# A nanobody at the helical face of a barstar family protein

The target was a barstar family protein from Alphaproteobacteria: MATEYILDGTRITSLETFYDEISRVVIPGHQWGRNLDALNDILRGGFGTPDEGFTIRWTHSAASKEKLSYSETARQLEARLERCHPSNRENVLQKLADARAHVGPTVFDWLDEIISDHGPNGIQRVSNVRLLLE

The starting binder was a nanobody of 121 residues: QVQLQESGGGLVQPGGSLRLSCAASGFTIRRYPMYWVRQAPEKGLEWVSTILDYNGKTYYADSVKGRFTVSRDNAKNTLYLQMNSLKPEDAAQYYCAKEDFETDWEELAYRGQGTQVTVSS

Backbone model:
């Protein structure tokens, strides 16, 4: 039987609380980088997750999707502006303008894409991770 | 594990050309801005080129504009730098780098071991 981690979407209201739930549910007792790139390491079997694969069951994901939508996306992009290379600045400003206009991908979409990259159709599919949105 | 492996460097005469490659694994390159940077002896890292996520828009340092072309092959998950009309001042260790969303770009948390470009007069 494949290991299953249950994320309670009602507890996920920001990118930071998503990281909190990963810490609590998926890798309890481990410290990690708490960023999108470090999430990939967890999905690949780092920090004690099964090498043979596992399932993430994201319950109440509609509630998470609402909270991780355009307002949270704008907040994250504002922080990225402080850190990005100058040649990427105009691109980030455009993405921020899009988020403020409620168009384009959201933080929820970023997380979905990252996790799904480790699933059957992703470039990192050897990780064998299934994402269930409920 | 984000991994980047640069190759294609070598010795070339002034005016010559080289094509550098950067094989990426552990992430999908089209989803992130990707960079070429270089470091000459006793100098800091110098930004060379950017290719943006998805739309593929490119930017170049003034010192290489018109001579270098960055590109990627999404199917091979590989970044390229075509360097034409090479000058002695282009001699450096060349790195590709992935933008890290949560760290300052100057830290370049993800870059390969580099490939050496030498331009002999």
């Amino acid at each position: 039987m494949a290991t299953e981690y249950i994320l309670d979407g009602t507890r996920i209201t920001s990118l930071e609380t998503f990281y909190d739930e990963i810490s609590r549910v998926v890798i309890p007792g481990h410290q990690w980088g708490r960023n999108l790139d470090a999430l990939n390491d967890i999905l690949r079997g780092g920090f004690g997750t099964p090498d043979e694969g596992f399932t993430i069951r994201w319950t109440h994901s509609a509630a998470s999707k609402e909270k991780l939508s355009y307002s949270e996306t704008a907040r994250q992009l504002e922080a990225r502006l402080e850190r990005c290379h100058p040649s990427n600045r105009e691109n980030v400003l455009q993405k921020l303008a899009d988020a403020r206009a409620h168009v384009g991908p959201t933080v929820f979409d970023w997380l979905d894409e990252i996790i799904s990259d480790h699933g059957p159709n992703g470039i990192q599919r050897v990780s064998n991770v299934r994402l269930l949105l409920e | 594990q984000v991994q980047l492996q640069e190759s294609g460097g070598g010795l070339v005469q002034p005016g010559g050309s080289l094509r550098l490659s950067c094989a990426a694994s552990g992430f999908t390159i089209r989803r992130y801005p990707m960079y070429w940077v270089r470091q000459a002896p006793e100098k800091g890292l110098e930004w060379v080129s950017t290719i943006l996520d998805y739309n593929g828009k490119t930017y170049y340092a003034d010192s290489v504009k018109g001579r270098f072309t960055v590109s990627r092959d999404n199917a091979k998950n590989t970044l390229y730098l075509q360097m034409n009309s090479l000058k002695p001042e282009d001699a450096a260790q060349y790195y590709c780098a992935k933008e890290d969303f949560e760290t300052d770009w100057e830290e370049l948390a993800y870059r390969g071991q580099g490939t050496q470009v030498t331009v002999s007069s």

The site was largely helical. It included an acidic patch at target Glu113 and Asp117, another acid at Asp37, and a stretch from Arg80 to Lys95 containing the loop residues Cys84 and His85. Of the binder's three recognition loops, CDR1 faced the acidic patch, CDR2 lay along target Ser87 to Lys95, and CDR3 reached from target Asp37 to His85.

Residues are numbered sequentially along each chain, without an antibody scheme. All structures and outcomes were computed predictions, unconfirmed by experiment. Each variant was made from the best design so far, the incumbent, and compared with it.

## Contacts across the three loops

Tyr59 to Trp with Phe101 to Leu made predicted binding weaker. In the starting binder, Tyr59 of CDR2 rested on target Ser87, and Phe101 of CDR3 lay against target Gln76, Arg80 and Trp110. The variant could not be placed reliably on the target, so neither the larger ring at 59 nor the missing ring at 101 could be singled out. The starting design remained the incumbent.

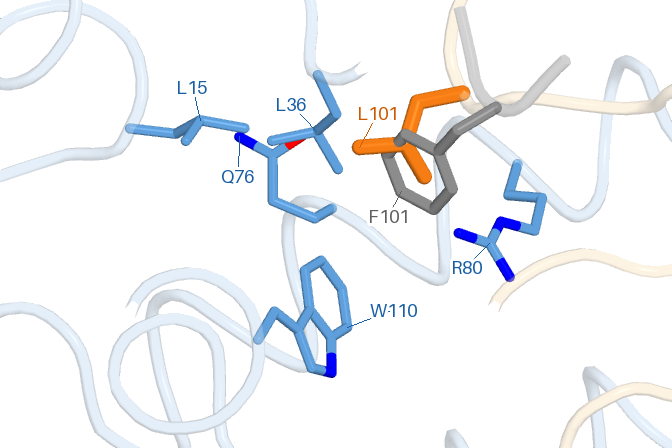
Phe101 to Leu is shown near target Leu36, Gln76, Arg80 and Trp110, with the old side chain gray, the new one orange and target residues blue. Here and below, any dashes link polar atoms that lie close in one sampled model; the text counts only contacts that most of the models share.

When the binder was mutated from Arg31 to Leu and Tyr59 to Ser, it was predicted to bind far more strongly. Arg31 in CDR1 had formed salt bridges with target Glu113 and Asp117, whereas leucine simply packed against Glu113. The small Ser59 only grazed target Ser87. Meanwhile binder Arg30 took up a salt bridge to Glu113, binder Thr28 settled against Asp117, and binder Phe101 exchanged target Gln76 for Cys84, although binder Glu99 lost its hydrogen bond to target Asn88.

Leucine may have supplied nonpolar contact while its neighbor paired with the charge, but this comparison could not separate the two mutations. Both were carried forward.

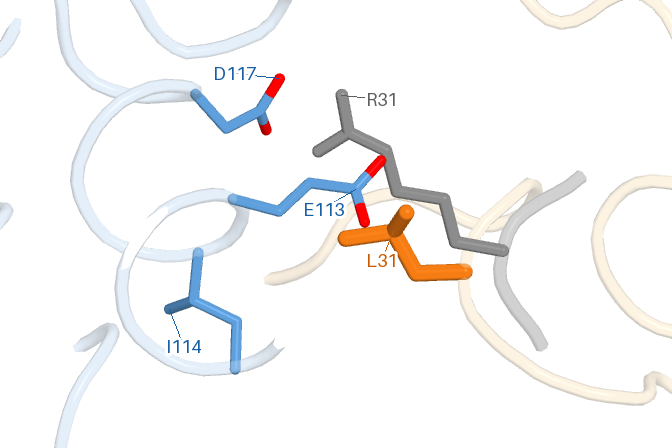
Arg31 to Leu is shown beside target Glu113, Ile114 and Asp117.

Taken alone, Glu99 to Val gave a variant expected to bind far less tightly than the incumbent. This CDR3 glutamate had lain against target Cys84 and hydrogen-bonded to the backbone of His85. Valine is shorter and has no side-chain acceptor, which suggested that the polar contact mattered, though the variant yielded no dependable arrangement to inspect.

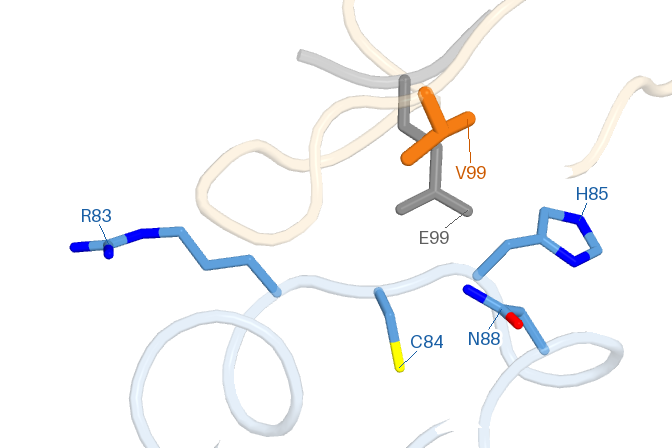
Glu99 to Val is shown near target Arg83, Cys84, His85 and Asn88, with the variant laid onto the earlier design's pose.

Following Arg30 to Ser and Phe101 to Leu, the modelled complex showed impaired binding. Ser30 gave up the salt bridge to target Glu113 and found no lasting partner. Leu101 still met target Arg80 but no longer Cys84. Binder Tyr54 also lost its hold on Glu113, and binder Tyr110 its hydrogen bond to target Asp37. Either mutation could have been responsible, and neither was kept.

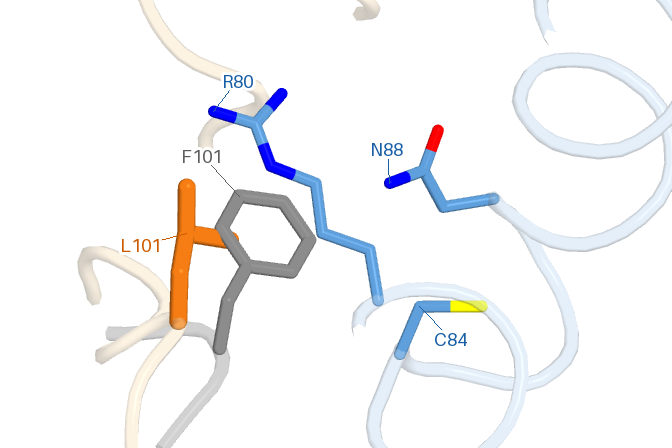
Phe101 to Leu is shown with target Arg80, Cys84 and Asn88.

## CDR2 and the polar contacts

Asn55 to Gly made predicted binding stronger. Neither residue at this CDR2 position made a persistent contact with the target, but binder Glu99 regained its hydrogen bond to target Asn88. Glycine permits backbone angles that other residues resist, so it may have let the loop sit more comfortably, an indirect effect that the contacts could not establish. Gly55 joined Leu31 and Ser59 in the incumbent.

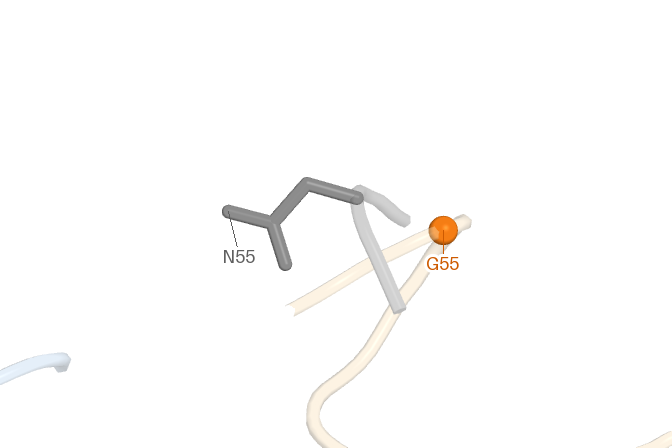
Asn55 to Gly is shown, with no target residue near enough to be drawn.

With Asp53 changed to Trp and Glu102 to Leu, the binder was predicted to bind far less strongly. Asp53 in CDR2 had made a hydrogen bond to target Asn91 and a salt bridge to Lys95, while Glu102 in CDR3 had packed against and hydrogen-bonded to target Asn35. No reliable placement emerged for the variant. Hydrophobic side chains probably suited these polar partners poorly, but the cost of each was unknown.

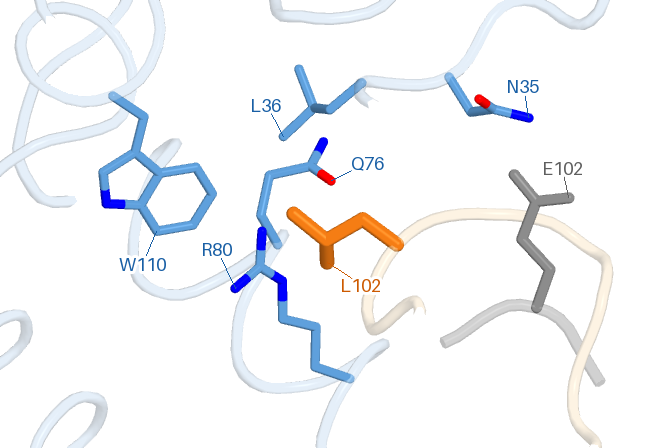
Glu102 to Leu is shown near target Asn35, Leu36 and Arg80, with the variant laid onto the earlier design's pose.

## The surface around target Asp37 and Asn40

The variant combining Gly26 to Asn with Lys98 to Met was expected to bind far less tightly than the incumbent. Gly26 in CDR1 had only skirted the target, and asparagine added packing and hydrogen bonding with target Arg44. In CDR3, however, Met98 lost the salt bridge to target Asp37, against which binder Tyr110 also stopped packing. Methionine has much of lysine's reach but no charge, so the lost ion pair was a plausible cause, though it was not tested alone.

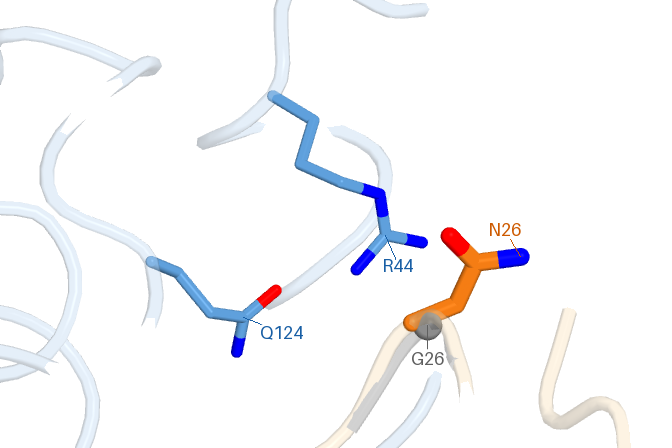
Gly26 to Asn is shown beside target Arg44 and Gln124.

After Phe27 to Trp, the complex showed greatly impaired binding in the prediction. Phe27 in CDR1 had scarcely reached target Gln124, and tryptophan only brushed Gln124 and Asn40. Yet binder Thr28 lost its packing against target Asp117 and Ile123, and binder Phe101 left Cys84. Binder Glu99 and Asp100 gained polar contacts with target Arg80, but Asp100 also approached the like charge of target Asp37. Such scattered changes suggested that Phe27 supported the loop's shape in a way the larger ring could not.

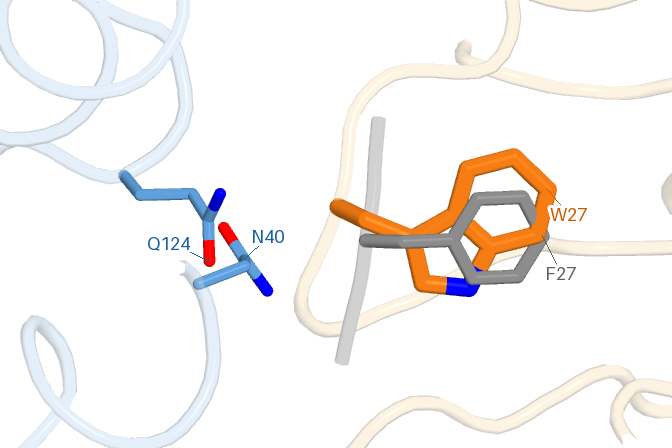
Phe27 to Trp is shown near target Asn40 and Gln124.

Tyr32 to Phe with Tyr54 to Asn made computed binding far weaker. Tyr32 in CDR1 had lightly touched target Leu36, Asp37, Asn40 and Ile114, and without its hydroxyl it grazed only Asp37. Tyr54 in CDR2 had packed against and hydrogen-bonded to target Glu113, whereas the shorter asparagine bonded to target Asn91. Binder Tyr110 lost its hydrogen bond to Asp37, and Phe101 again left Cys84. One or both tyrosines seemed to help seat the binder.

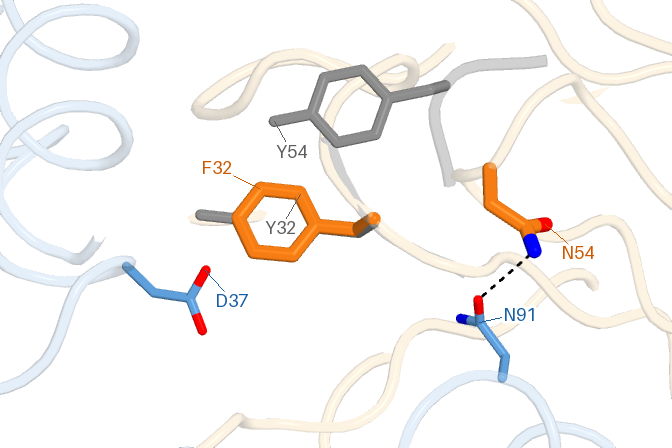
Tyr54 to Asn and Tyr32 to Phe are shown with target Asp37 and Asn91, the old binder laid onto the new pose.

When Phe27 was changed to Asp, the binder was expected to bind far less strongly. In place of a glancing contact with target Gln124, aspartate made a hydrogen bond to target Asn40, but its charge lay close to target Asp37, as did that of binder Asp100. The contact between Phe101 and Cys84 disappeared. Repulsion may have contributed, although the similar result with neutral tryptophan pointed to a need for phenylalanine's particular size and shape.

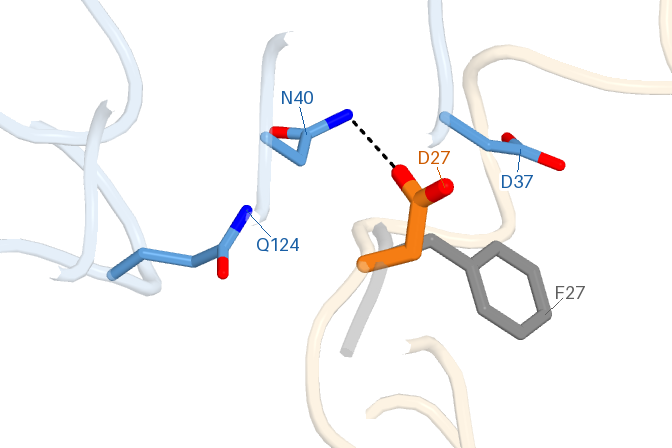
Phe27 to Asp is shown with target Asp37, Asn40 and Gln124.

## The Glu113 patch and the middle of CDR3

On its own, Leu31 to Tyr gave a variant predicted to bind less tightly than the incumbent. The ring extended the packing from target Glu113 to Asp117, but binder Arg30 lost its salt bridge to Glu113. The added surface apparently did not repay the loss of that pairing.

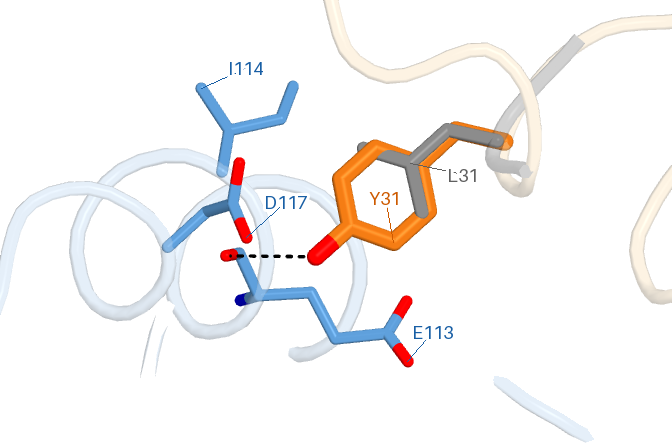
Leu31 to Tyr is shown against target Glu113, Ile114 and Asp117.

Following Asp100 to Ser, the modelled complex showed impaired binding. Both side chains made only marginal contact with target Asp37, and removing an acid near another acid might have seemed helpful. However, binder Glu99 lost its hydrogen bond to target Asn88, and binder Phe101 traded target Cys84 for Leu36. Asp100 may therefore have served to position its CDR3 neighbors.

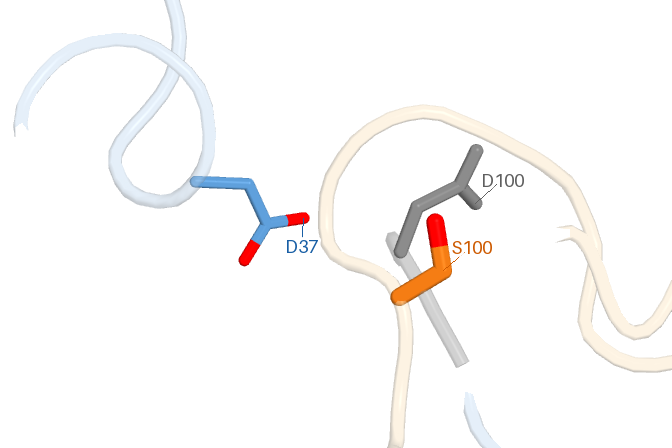
Asp100 to Ser is shown beside target Asp37.

Leu31 to Phe with Thr103 to Arg left predicted binding about the same. Phe31 covered target Asp117 as well as Glu113, while Arg103 in CDR3, like the threonine before it, hardly met target Arg83. Binder Asp100 moved near target Asp37, and Phe101 lost Cys84. Gains and losses may have cancelled, and the incumbent stayed.

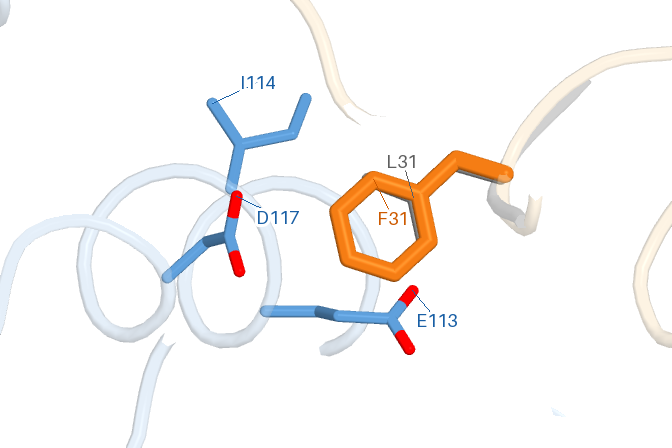
Leu31 to Phe is shown against target Glu113, Ile114 and Asp117.

With Leu31 changed back to Arg, the binder was predicted to bind far less strongly. Where leucine had merely leaned on target Glu113, arginine formed salt bridges with Glu113 and Asp117, hydrogen-bonded to the Glu113 backbone and packed against Ile114. Across the interface, though, CDR3 rearranged. Binder Glu99 and Asp100 engaged target Arg80, Asp100 neared target Asp37, Tyr110 lost its hydrogen bond to that acid, and Phe101 left Cys84.

Arginine's attractive local contacts seemed to come at the expense of the overall fit. This single reversal also suggested that Leu31 had contributed substantially to the earlier gain shared with Ser59.

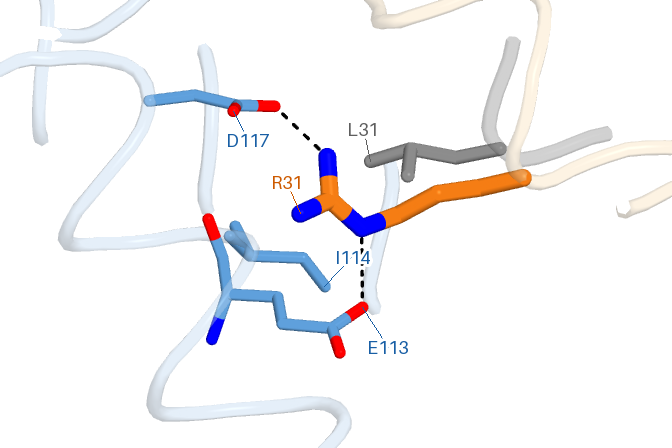
Leu31 to Arg is shown against target Glu113, Ile114 and Asp117.

## CDR3 between target Leu36 and Cys84

Taken alone, Phe101 to Glu gave a variant expected to bind less tightly than the incumbent. The ring had rested on target Arg80 and Cys84. Glutamate instead lay against target Leu36 and hydrogen-bonded to its backbone, bringing a negative charge close to Asp37. Binder Glu99 and Tyr110 lost their respective hydrogen bonds to target Asn88 and Asp37. A nonpolar ring appeared better matched to this position.

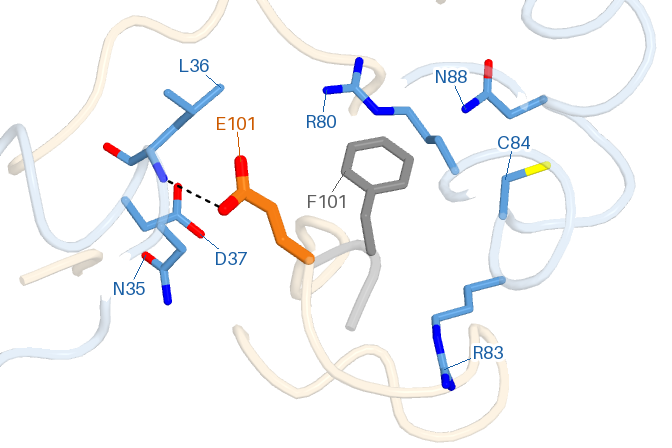
Phe101 to Glu is shown among target Leu36, Asp37, Arg80 and Cys84.

Following Phe101 to Met and Tyr110 to Lys, the complex showed greatly impaired computed binding. Met101 kept target Arg80 but touched Leu36 in place of Cys84. At the end of CDR3, binder Tyr110 had offered target Asp37 both packing and a hydrogen bond, whereas lysine, despite its complementary charge, made no sustained contact. Flexible chains probably substituted poorly for rigid rings, although the loss could not be divided between the two mutations.

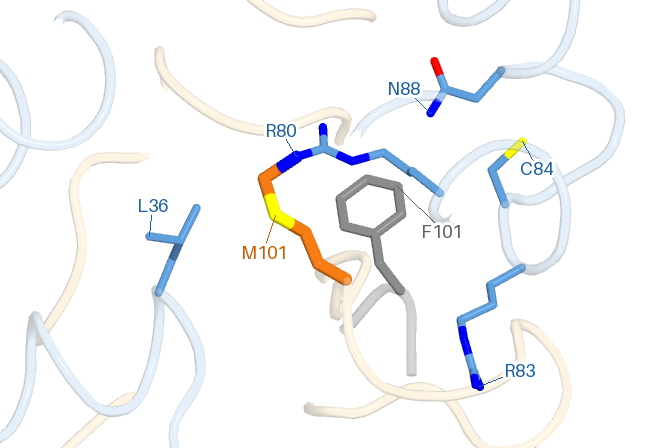
Phe101 to Met is shown among target Leu36, Arg80, Arg83 and Cys84.

## The interface as a whole

The best design carried Arg31 to Leu, Asn55 to Gly and Tyr59 to Ser. It was predicted to bind far more strongly than the start, with a confidently modelled interface.

Its sequence was: QVQLQESGGGLVQPGGSLRLSCAASGFTIRLYPMYWVRQAPEKGLEWVSTILDYGGKTSYADSVKGRFTVSRDNAKNTLYLQMNSLKPEDAAQYYCAKEDFETDWEELAYRGQGTQVTVSS

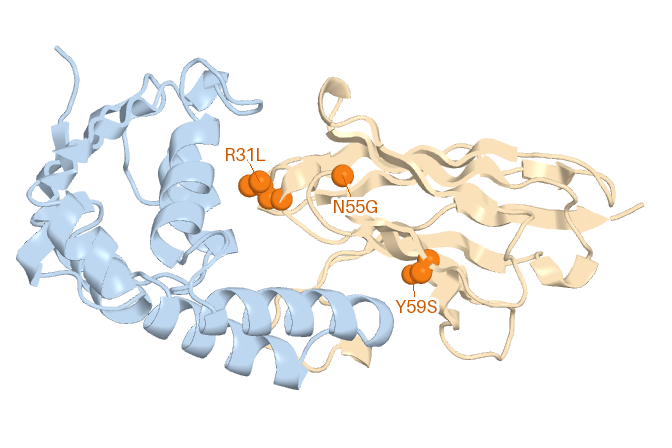
The whole final complex is shown with the target pale blue, the binder pale orange and the side chains that differ from the start as orange spheres.

At target Glu113 and Asp117, the predictions favored a modest hydrophobic side chain at binder position 31, with Thr28, Arg30 and Tyr54 supplying the polar contacts. Around target Arg80 to Asn88, they favored a hydrogen-bond acceptor at binder Glu99 and an aromatic ring at Phe101. Binder Tyr35, Trp47 and Trp105 also packed around target His85 but were never varied. Target Asp37 was met by binder Lys98 and Tyr110, target Lys95 by binder Asp53, and target Asn35 by binder Glu102, although the support for these pairings, as for Arg30 and Tyr54, came only from double mutations.

Among binder positions with little direct contact, the predictions favored Phe27, Gly55 and Asp100, probably for their influence on loop shape. They disfavored arginine or tyrosine at 31, tryptophan at 27, valine at 99, and new acids near target Asp37. An added salt bridge or hydrogen bond was no assurance of stronger predicted binding when contacts elsewhere were lost along with it.